# Reading a nanobody interface on an ArsR family regulator

The target is an ArsR family transcriptional regulator from Negativicutes: MTTLEGHASREIRGRIMKILKLNYPQQTGDKLIAEILLDAQYSTSPAAVETHLIYLREKGYITLEEAECLGVSRKLAKLLPKGIDLIEGNIPQDVGVDLDG

The starting binder is a 120-residue nanobody: EVQLVESGGGLVQAGGSLRLSCAASGFTVSNGLMDWYRQAPGKQRVVVASIFSDGRTFYSNSVKGRFTISRDNAKNTVYLQMNSLKPEDTAVYYCAALAMNSLGNLRIYWGQGTQVTVSS

The two are predicted to dock like this:
Amino acid sequence: MTTLEGHASREIRGRIMKILKLNYPQQTGDKLIAEILLDAQYSTSPAAVETHLIYLREKGYITLEEAECLGVSRKLAKLLPKGIDLIEGNIPQDVGVDLDG
Amino acid sequence: EVQLVESGGGLVQAGGSLRLSCAASGFTVSNGLMDWYRQAPGKQRVVVASIFSDGRTFYSNSVKGRFTISRDNAKNTVYLQMNSLKPEDTAVYYCAALAMNSLGNLRIYWGQGTQVTVSS
């Protein structure tokens, strides 16, 4: 039995990877990612987006750099080669990152 | 300004086919992530098909094998060929683009939507 939370999380992570690929090689901020996802009506939140970014970093698909602007902490994401290879189909697909959603 | 105009919706019997079109202006469709979303009555809008800038396509499980997204760069237009339509495909279908604006920021742009109604 597939849980909707698990499935939805995998789809959101896949969408994040596509956002990062489209903006590559520029870094993409966590606030912008959240704004894009919410505008596209994904069921998520800024806090959930940060958790997804940490997951993707731990999987080796992205770098996640901390930055501060006017006293506000931000996270800046950028694809690593492994993440590019995942999106481009050069390595086996990852069940935790659903690129079809 | 980016503008997306959908067309091709209508009423069709189950098992039938429709082809949706999304004509884009204000940006080049091969430079963005182009999506088709649908929103059934009382439901949240969900993506069903995507074509990425490099031409690769992605489909939700609910439409795989039945729907095909394609792109005509010369006409700056994205299509959704919908075959073997089912009553559960009834929805407003939206074209969407994730693309860079003139300031270099990613933004999502939406078309007005086109109604698809599949009768049983």

The site is largely helical. It combines a hydrophobic patch (target I19, L22, I36 and A40), basic residues (target R15, K18 and K21) and a terminal loop (target L99, D100 and G101). The nanobody initially covers the patch with CDR3, meets target K18 with CDR1 and CDR2, and adds contacts from its framework.

Numbering is sequential along each chain rather than following an antibody scheme, and residues belong to the binder unless marked as the target's. All structures and binding outcomes here are computed; none is measured. Each mutant is made from, and compared with, the best design so far, called the baseline.

## G32R+R56L+L106F

Which word fits this mutant's binding, stronger or weaker?

Prediction: Much weaker.

In the baseline, G32 grazes target L22, R56 hydrogen-bonds to the backbone of target I87, and L106 rests on target L22 and I36. The mutant has no reliable modelled placement. Added bulk at 32 or 106 may crowd the interface, but the three effects cannot be separated.

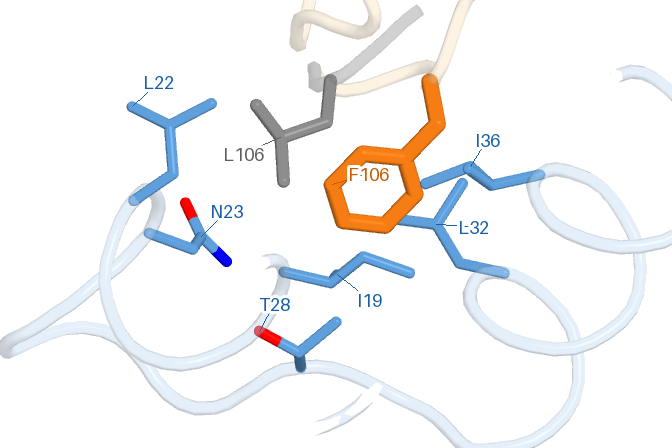
L106F laid onto the baseline pose, with the old side chain gray, the new one orange, and target residues including L22 and I36 blue. Dashes in these pictures mark polar contacts in a single prediction; the discussion ignores those that don't recur across predictions.

## F58R+L98F+M100N

Would this mutant outcompete the baseline for the target?

Prediction: No, it would plausibly lose by a wide margin.

F58 normally lies against target K18 and L99, L98 fits among target I19, L22 and I36, and M100 skims target N23. No convincing complex emerges for the mutant. A charge beside target K18 and a rigid ring in the leucine's place are both possible causes.

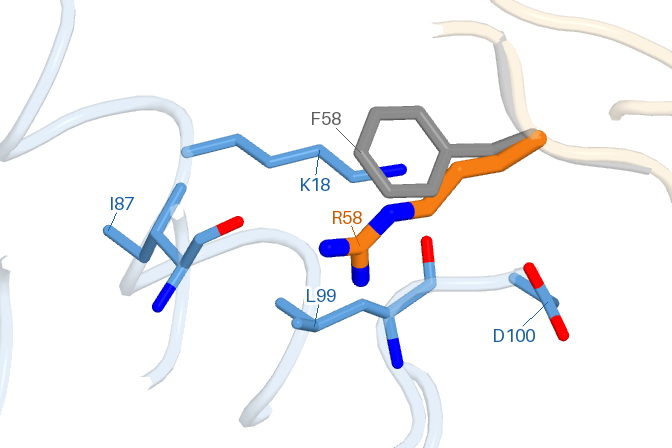
F58R laid onto the baseline pose, near target K18, I87, L99 and D100.

## Y59N

True or false: does Y59N change binding very little?

Prediction: True.

Tyrosine and asparagine at this CDR2 position both only brush target D100, so the ring seems to contribute little. The baseline keeps Y59.

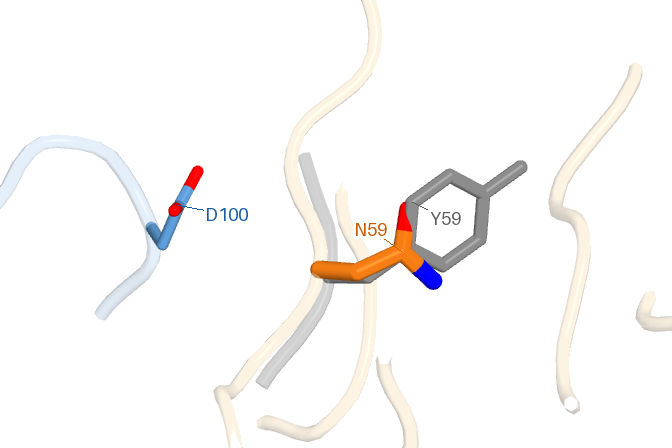
Y59N beside target D100.

## F58W+Y59R+A99M

What do these changes do to binding?

Prediction: They erode it severely.

Y59 and A99 make only marginal contact, with target D100 and L22 respectively, whereas F58 sits against target K18 and L99. Tryptophan may be too large there, although the mutant cannot be placed reliably and any of the changes could be responsible.

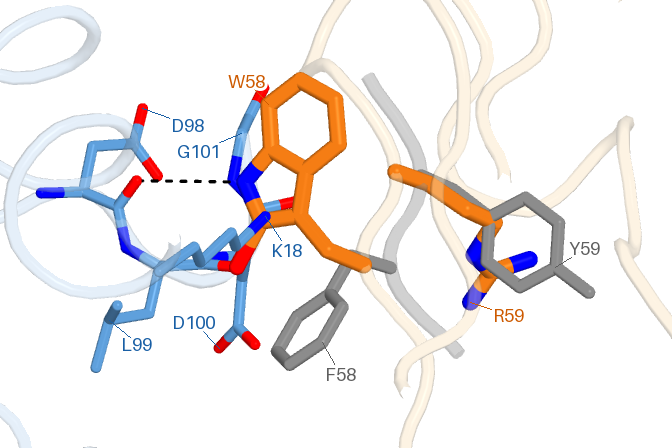
F58W and Y59R near target K18, L99 and D100.

## F52Q+F58R+Y59N

How does this mutant measure up to the baseline?

Prediction: It probably underperforms.

In CDR2, Q52 trades the ring's packing against target K18, K21 and L22 for a hydrogen bond to target K21. R58 keeps target L99 and forms a salt bridge with target D100, but leaves target K18. R56 also loses its bond to target I87. The new polar contacts apparently fail to repay these losses.

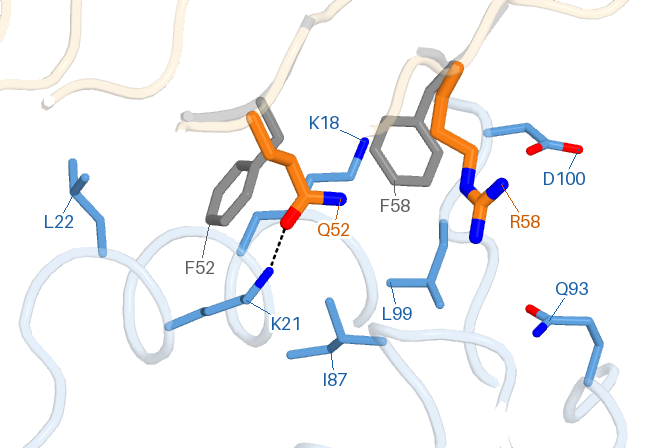
F58R and F52Q with target K18, K21, L22, L99 and D100.

## L33N

Is binding stronger or weaker with L33N?

Prediction: Far weaker.

L33 in CDR1 leans on target K18, and with asparagine the model finds no dependable binding position. A lysine carries a hydrocarbon stem beneath its charge, which leucine probably covers better than a small polar amide can.

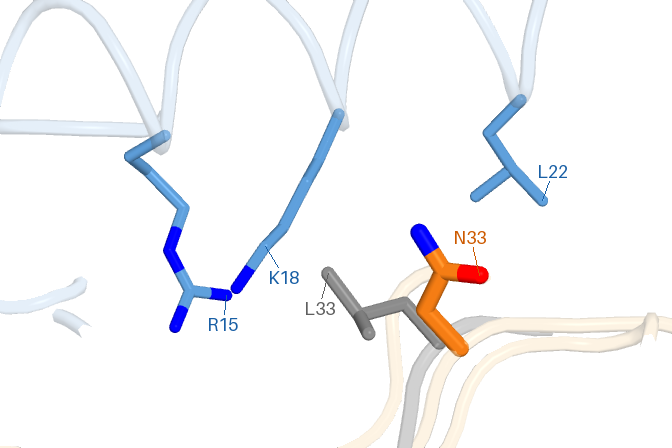
L33N laid onto the baseline pose, near target R15, K18 and L22.

## D35T+S53T+L106F

Would this mutant beat the baseline to the target?

Prediction: No, it would plausibly lose heavily.

D35 forms a salt bridge with target R15 that neutral threonine cannot reproduce. S53 hardly reaches target L22, while L106 sits on the hydrophobic patch. With no trustworthy mutant complex, lost charge pairing and crowding at 106 both remain candidates.

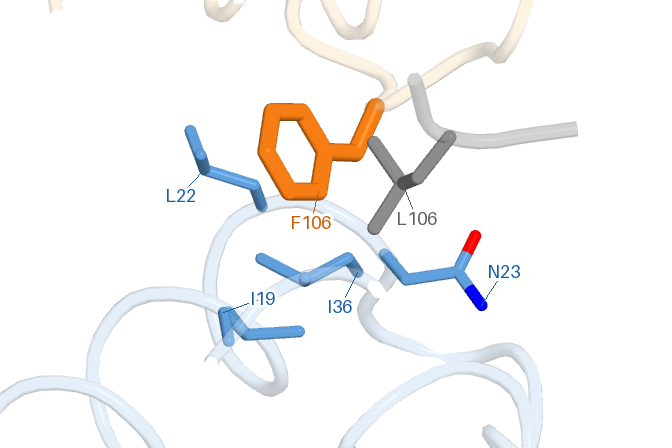
L106F among target I19, L22, N23 and I36.

## I108F

Is it true or false that I108F makes little difference?

Prediction: False; binding improves greatly.

Both side chains at this CDR3 position contact target D39 and A40. With phenylalanine, nearby framework W110 gains a hydrogen bond to the backbone of target D39 and packing against target Q41. The broad ring may seat this stretch better on the helix end. I108F joins the baseline.

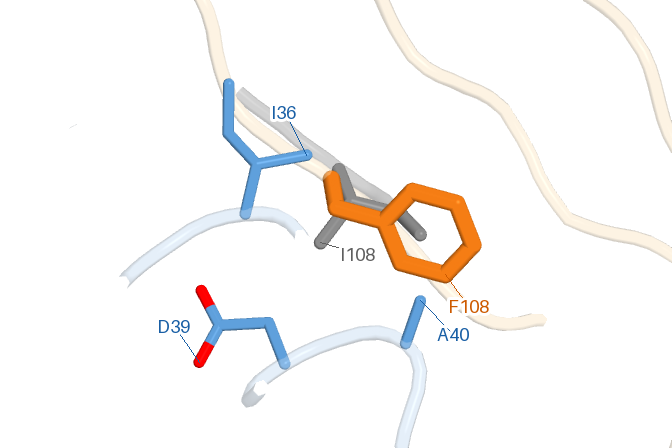
I108F with target I36, D39 and A40.

## F58I

Briefly, how does F58I alter binding?

Prediction: It erodes binding sharply.

Isoleucine retains target L99 and reaches target D100 but gives up target K18, and framework V47 loses target G101. Hydrophobicity alone seems insufficient: spanning the helix and terminal loop probably takes a ring of suitable size.

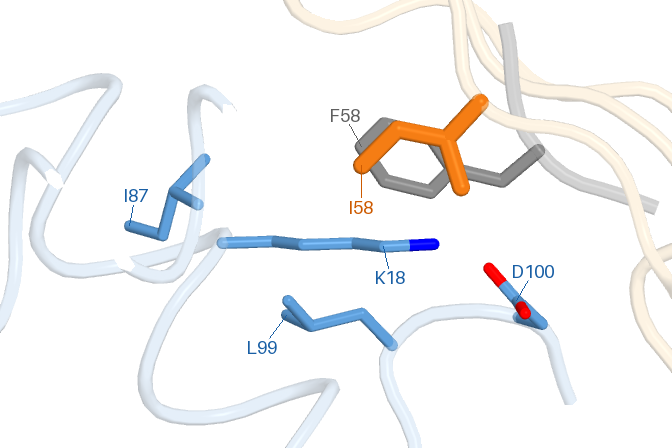
F58I with target K18, I87, L99 and D100.

## L33F

How does L33F fare against the baseline?

Prediction: It probably underperforms by a long way.

Phenylalanine touches target K18 just as leucine does, so the contacts do not explain the drop. Taken with L33N, it suggests that this position depends on shape as well as nonpolar character.

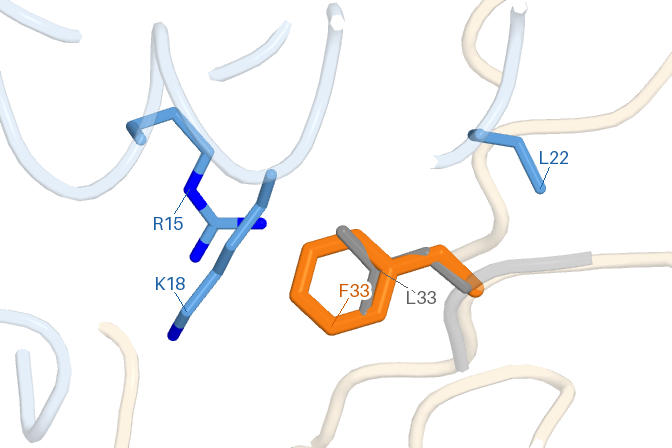
L33F near target R15, K18 and L22.

## N31Y+R56T+M100W

Stronger or weaker: which describes this mutant's binding?

Prediction: Stronger.

Where M100 only skims target N23, W100 in CDR3 lies against target L22 and N23. Position 31 stays peripheral. T56 surrenders arginine's hydrogen bonds to the backbone of target I87 and E88, and scarcely meets target K21. Elsewhere, L33 gains target L22, and Y37 hydrogen-bonds to target R15 and Y42.

The indole's wider coverage is an attractive explanation, though no mutant isolates it. All three changes enter the baseline.

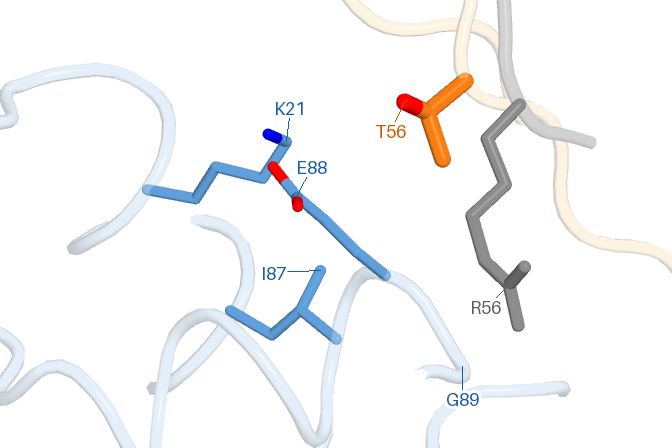
R56T near target K21, I87 and E88.

## L106Q

Would L106Q win a competition with the baseline?

Prediction: No, it would plausibly fall far behind.

In this baseline, L106 in CDR3 contacts target N23 and I36. Glutamine leaves the complex without a credible arrangement, perhaps because its amide must shed water to sit against a partly hydrophobic surface.

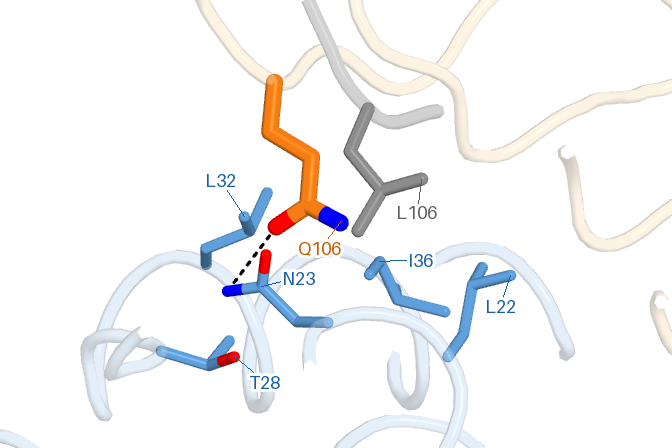
L106Q with target L22, N23, L32 and I36.

## F52L

True or false: is binding nearly unchanged by F52L?

Prediction: False; binding improves.

F52 touches target K18, K21 and L22, while leucine keeps only the first, and L33 also loses target L22. However, S50 gains a hydrogen bond to target K18. The smaller side chain may give that lysine room to reach the serine while still covering its stem. F52L is carried forward.

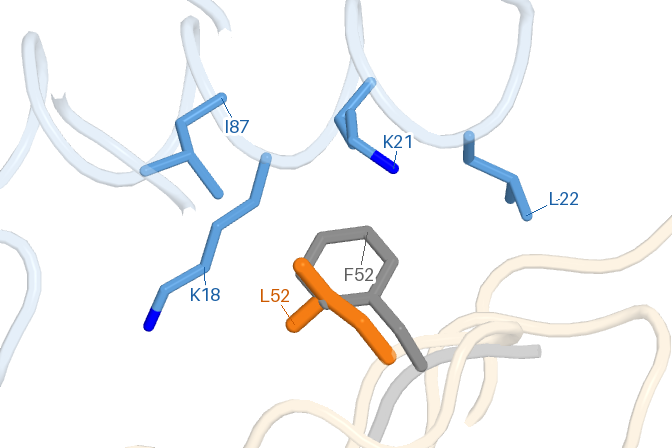
F52L with target K18, K21, L22 and I87.

## D35Y+L106F+F108V

What, in short, happens to binding here?

Prediction: It deteriorates badly.

The changes remove the charge that pairs with target R15, enlarge the leucine now on target L32 and I36, and replace the ring covering target I36, D39 and A40 with a short branch. Each could hurt, and the mutant's placement is too uncertain to apportion blame.

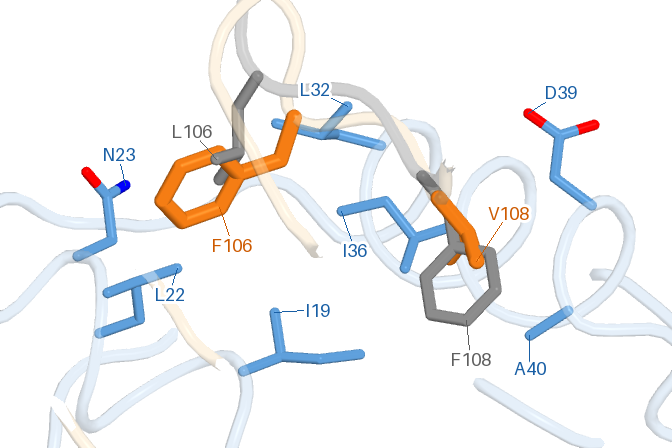
L106F and F108V laid onto the baseline pose, near target L32, I36, D39 and A40.

## L33D+D35I+L106V

How does this combination compare with the baseline?

Prediction: It probably performs far worse.

Aspartate at 33 might attract target K18, but it sacrifices leucine's nonpolar surface. I35 cannot form the salt bridge to target R15, and V106 may fall short of target L32 and I36. These remain inferences, since no well-defined complex results.

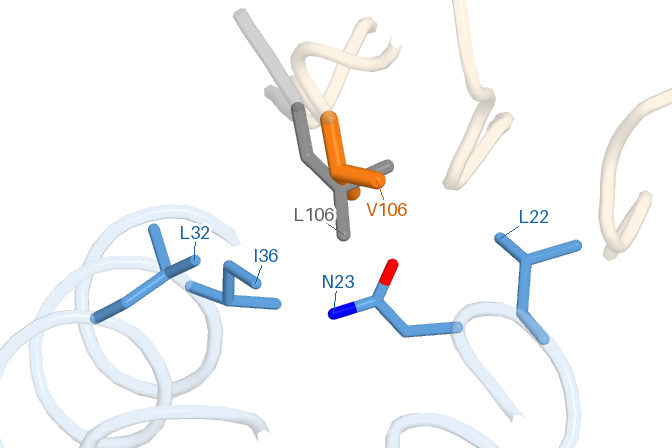
L106V laid onto the baseline pose, near target L22, N23, L32 and I36.

## Y31N+F58Y+N105R

Is stronger or weaker the word for this mutant's binding?

Prediction: Neither; about equal.

Y58 preserves phenylalanine's contacts with target K18, I87 and L99 and adds a hydrogen bond to the backbone of target I87. Position 31 still grazes target L22, and neither residue at 105 makes a lasting contact. Keeping a six-membered ring at 58 appears acceptable in this combination. The baseline stands.

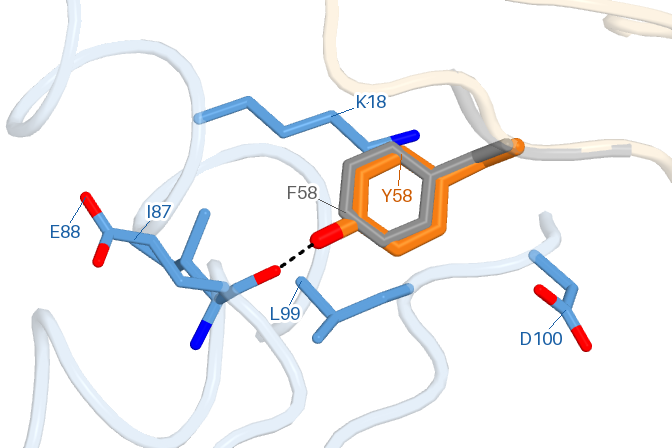
F58Y with target K18, I87, E88 and L99.

## L106K

Would L106K outcompete the baseline?

Prediction: No, it would plausibly lose by a large margin.

Lysine brings a charge to the spot where leucine meets target L32 and I36, and the model settles on no clear binding mode. As with glutamine, the likely cost is a polar group against hydrocarbon.

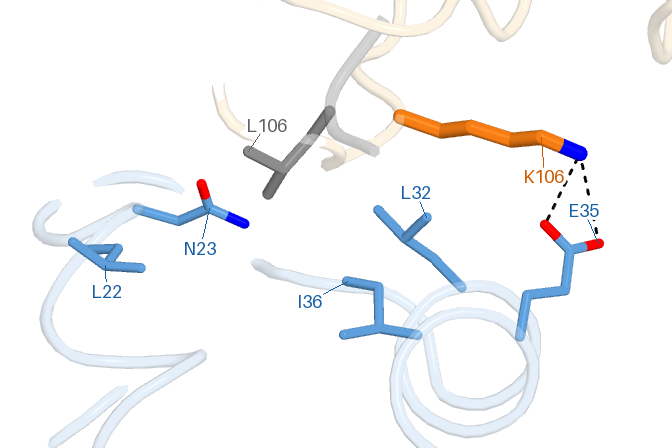
L106K near target L22, L32, E35 and I36.

## Y31F

Is it true or false that Y31F hardly affects binding?

Prediction: True.

Either ring at this CDR1 position makes only glancing contact with target L22, so the hydroxyl appears dispensable. Y31 stays.

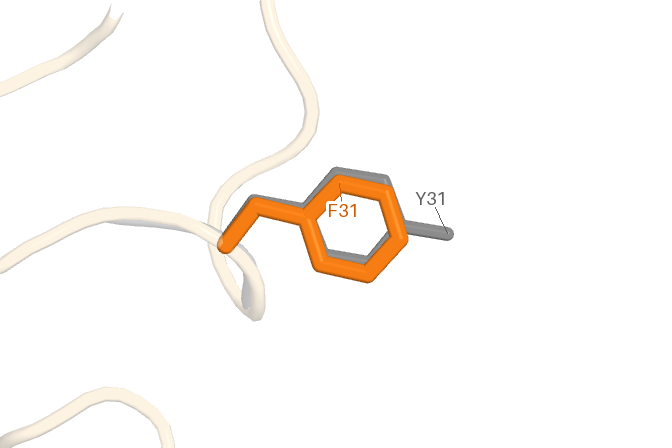
Y31F, with no target residue close enough to be drawn.

## The final design

The best design carries N31Y+F52L+R56T+M100W+I108F and is predicted to bind far better than the start, with a confidently modelled interface.

Its sequence is: EVQLVESGGGLVQAGGSLRLSCAASGFTVSYGLMDWYRQAPGKQRVVVASILSDGTTFYSNSVKGRFTISRDNAKNTVYLQMNSLKPEDTAVYYCAALAWNSLGNLRFYWGQGTQVTVSS

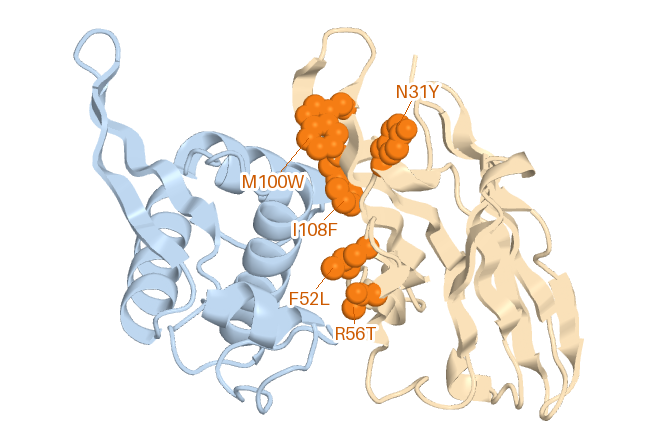
The final complex, with the target pale blue, the binder pale orange and side chains that differ from the start as orange spheres.

## What this target wants

The predictions favor well-fitted nonpolar side chains over the target's helices. L98 covers target I19, L22 and I36, and L106 covers target L32 and I36. An aromatic ring at 108, over target D39 and A40, gives the largest predicted gain from one change. W100 extends coverage to target N23, although its own contribution is unresolved.

Around target K18, the favored arrangement is leucine at 33 and 52, a hydrogen bond from S50, and phenylalanine, or possibly tyrosine, at 58. Salt bridges flank this packing in the final model: D35 with target R15, D54 with target K21, and K64 with target D100. Positions 31 and 59 appear more tolerant.

The predictions argue against polar or charged residues at 106, asparagine or phenylalanine at 33, and losing the ring at 58. Replacing D35 or putting phenylalanine at 106 also looks risky, though both appear only alongside other changes. Side-chain size is best matched to each position, since leucine is favored over a ring at 52, while a ring is favored over isoleucine at 108.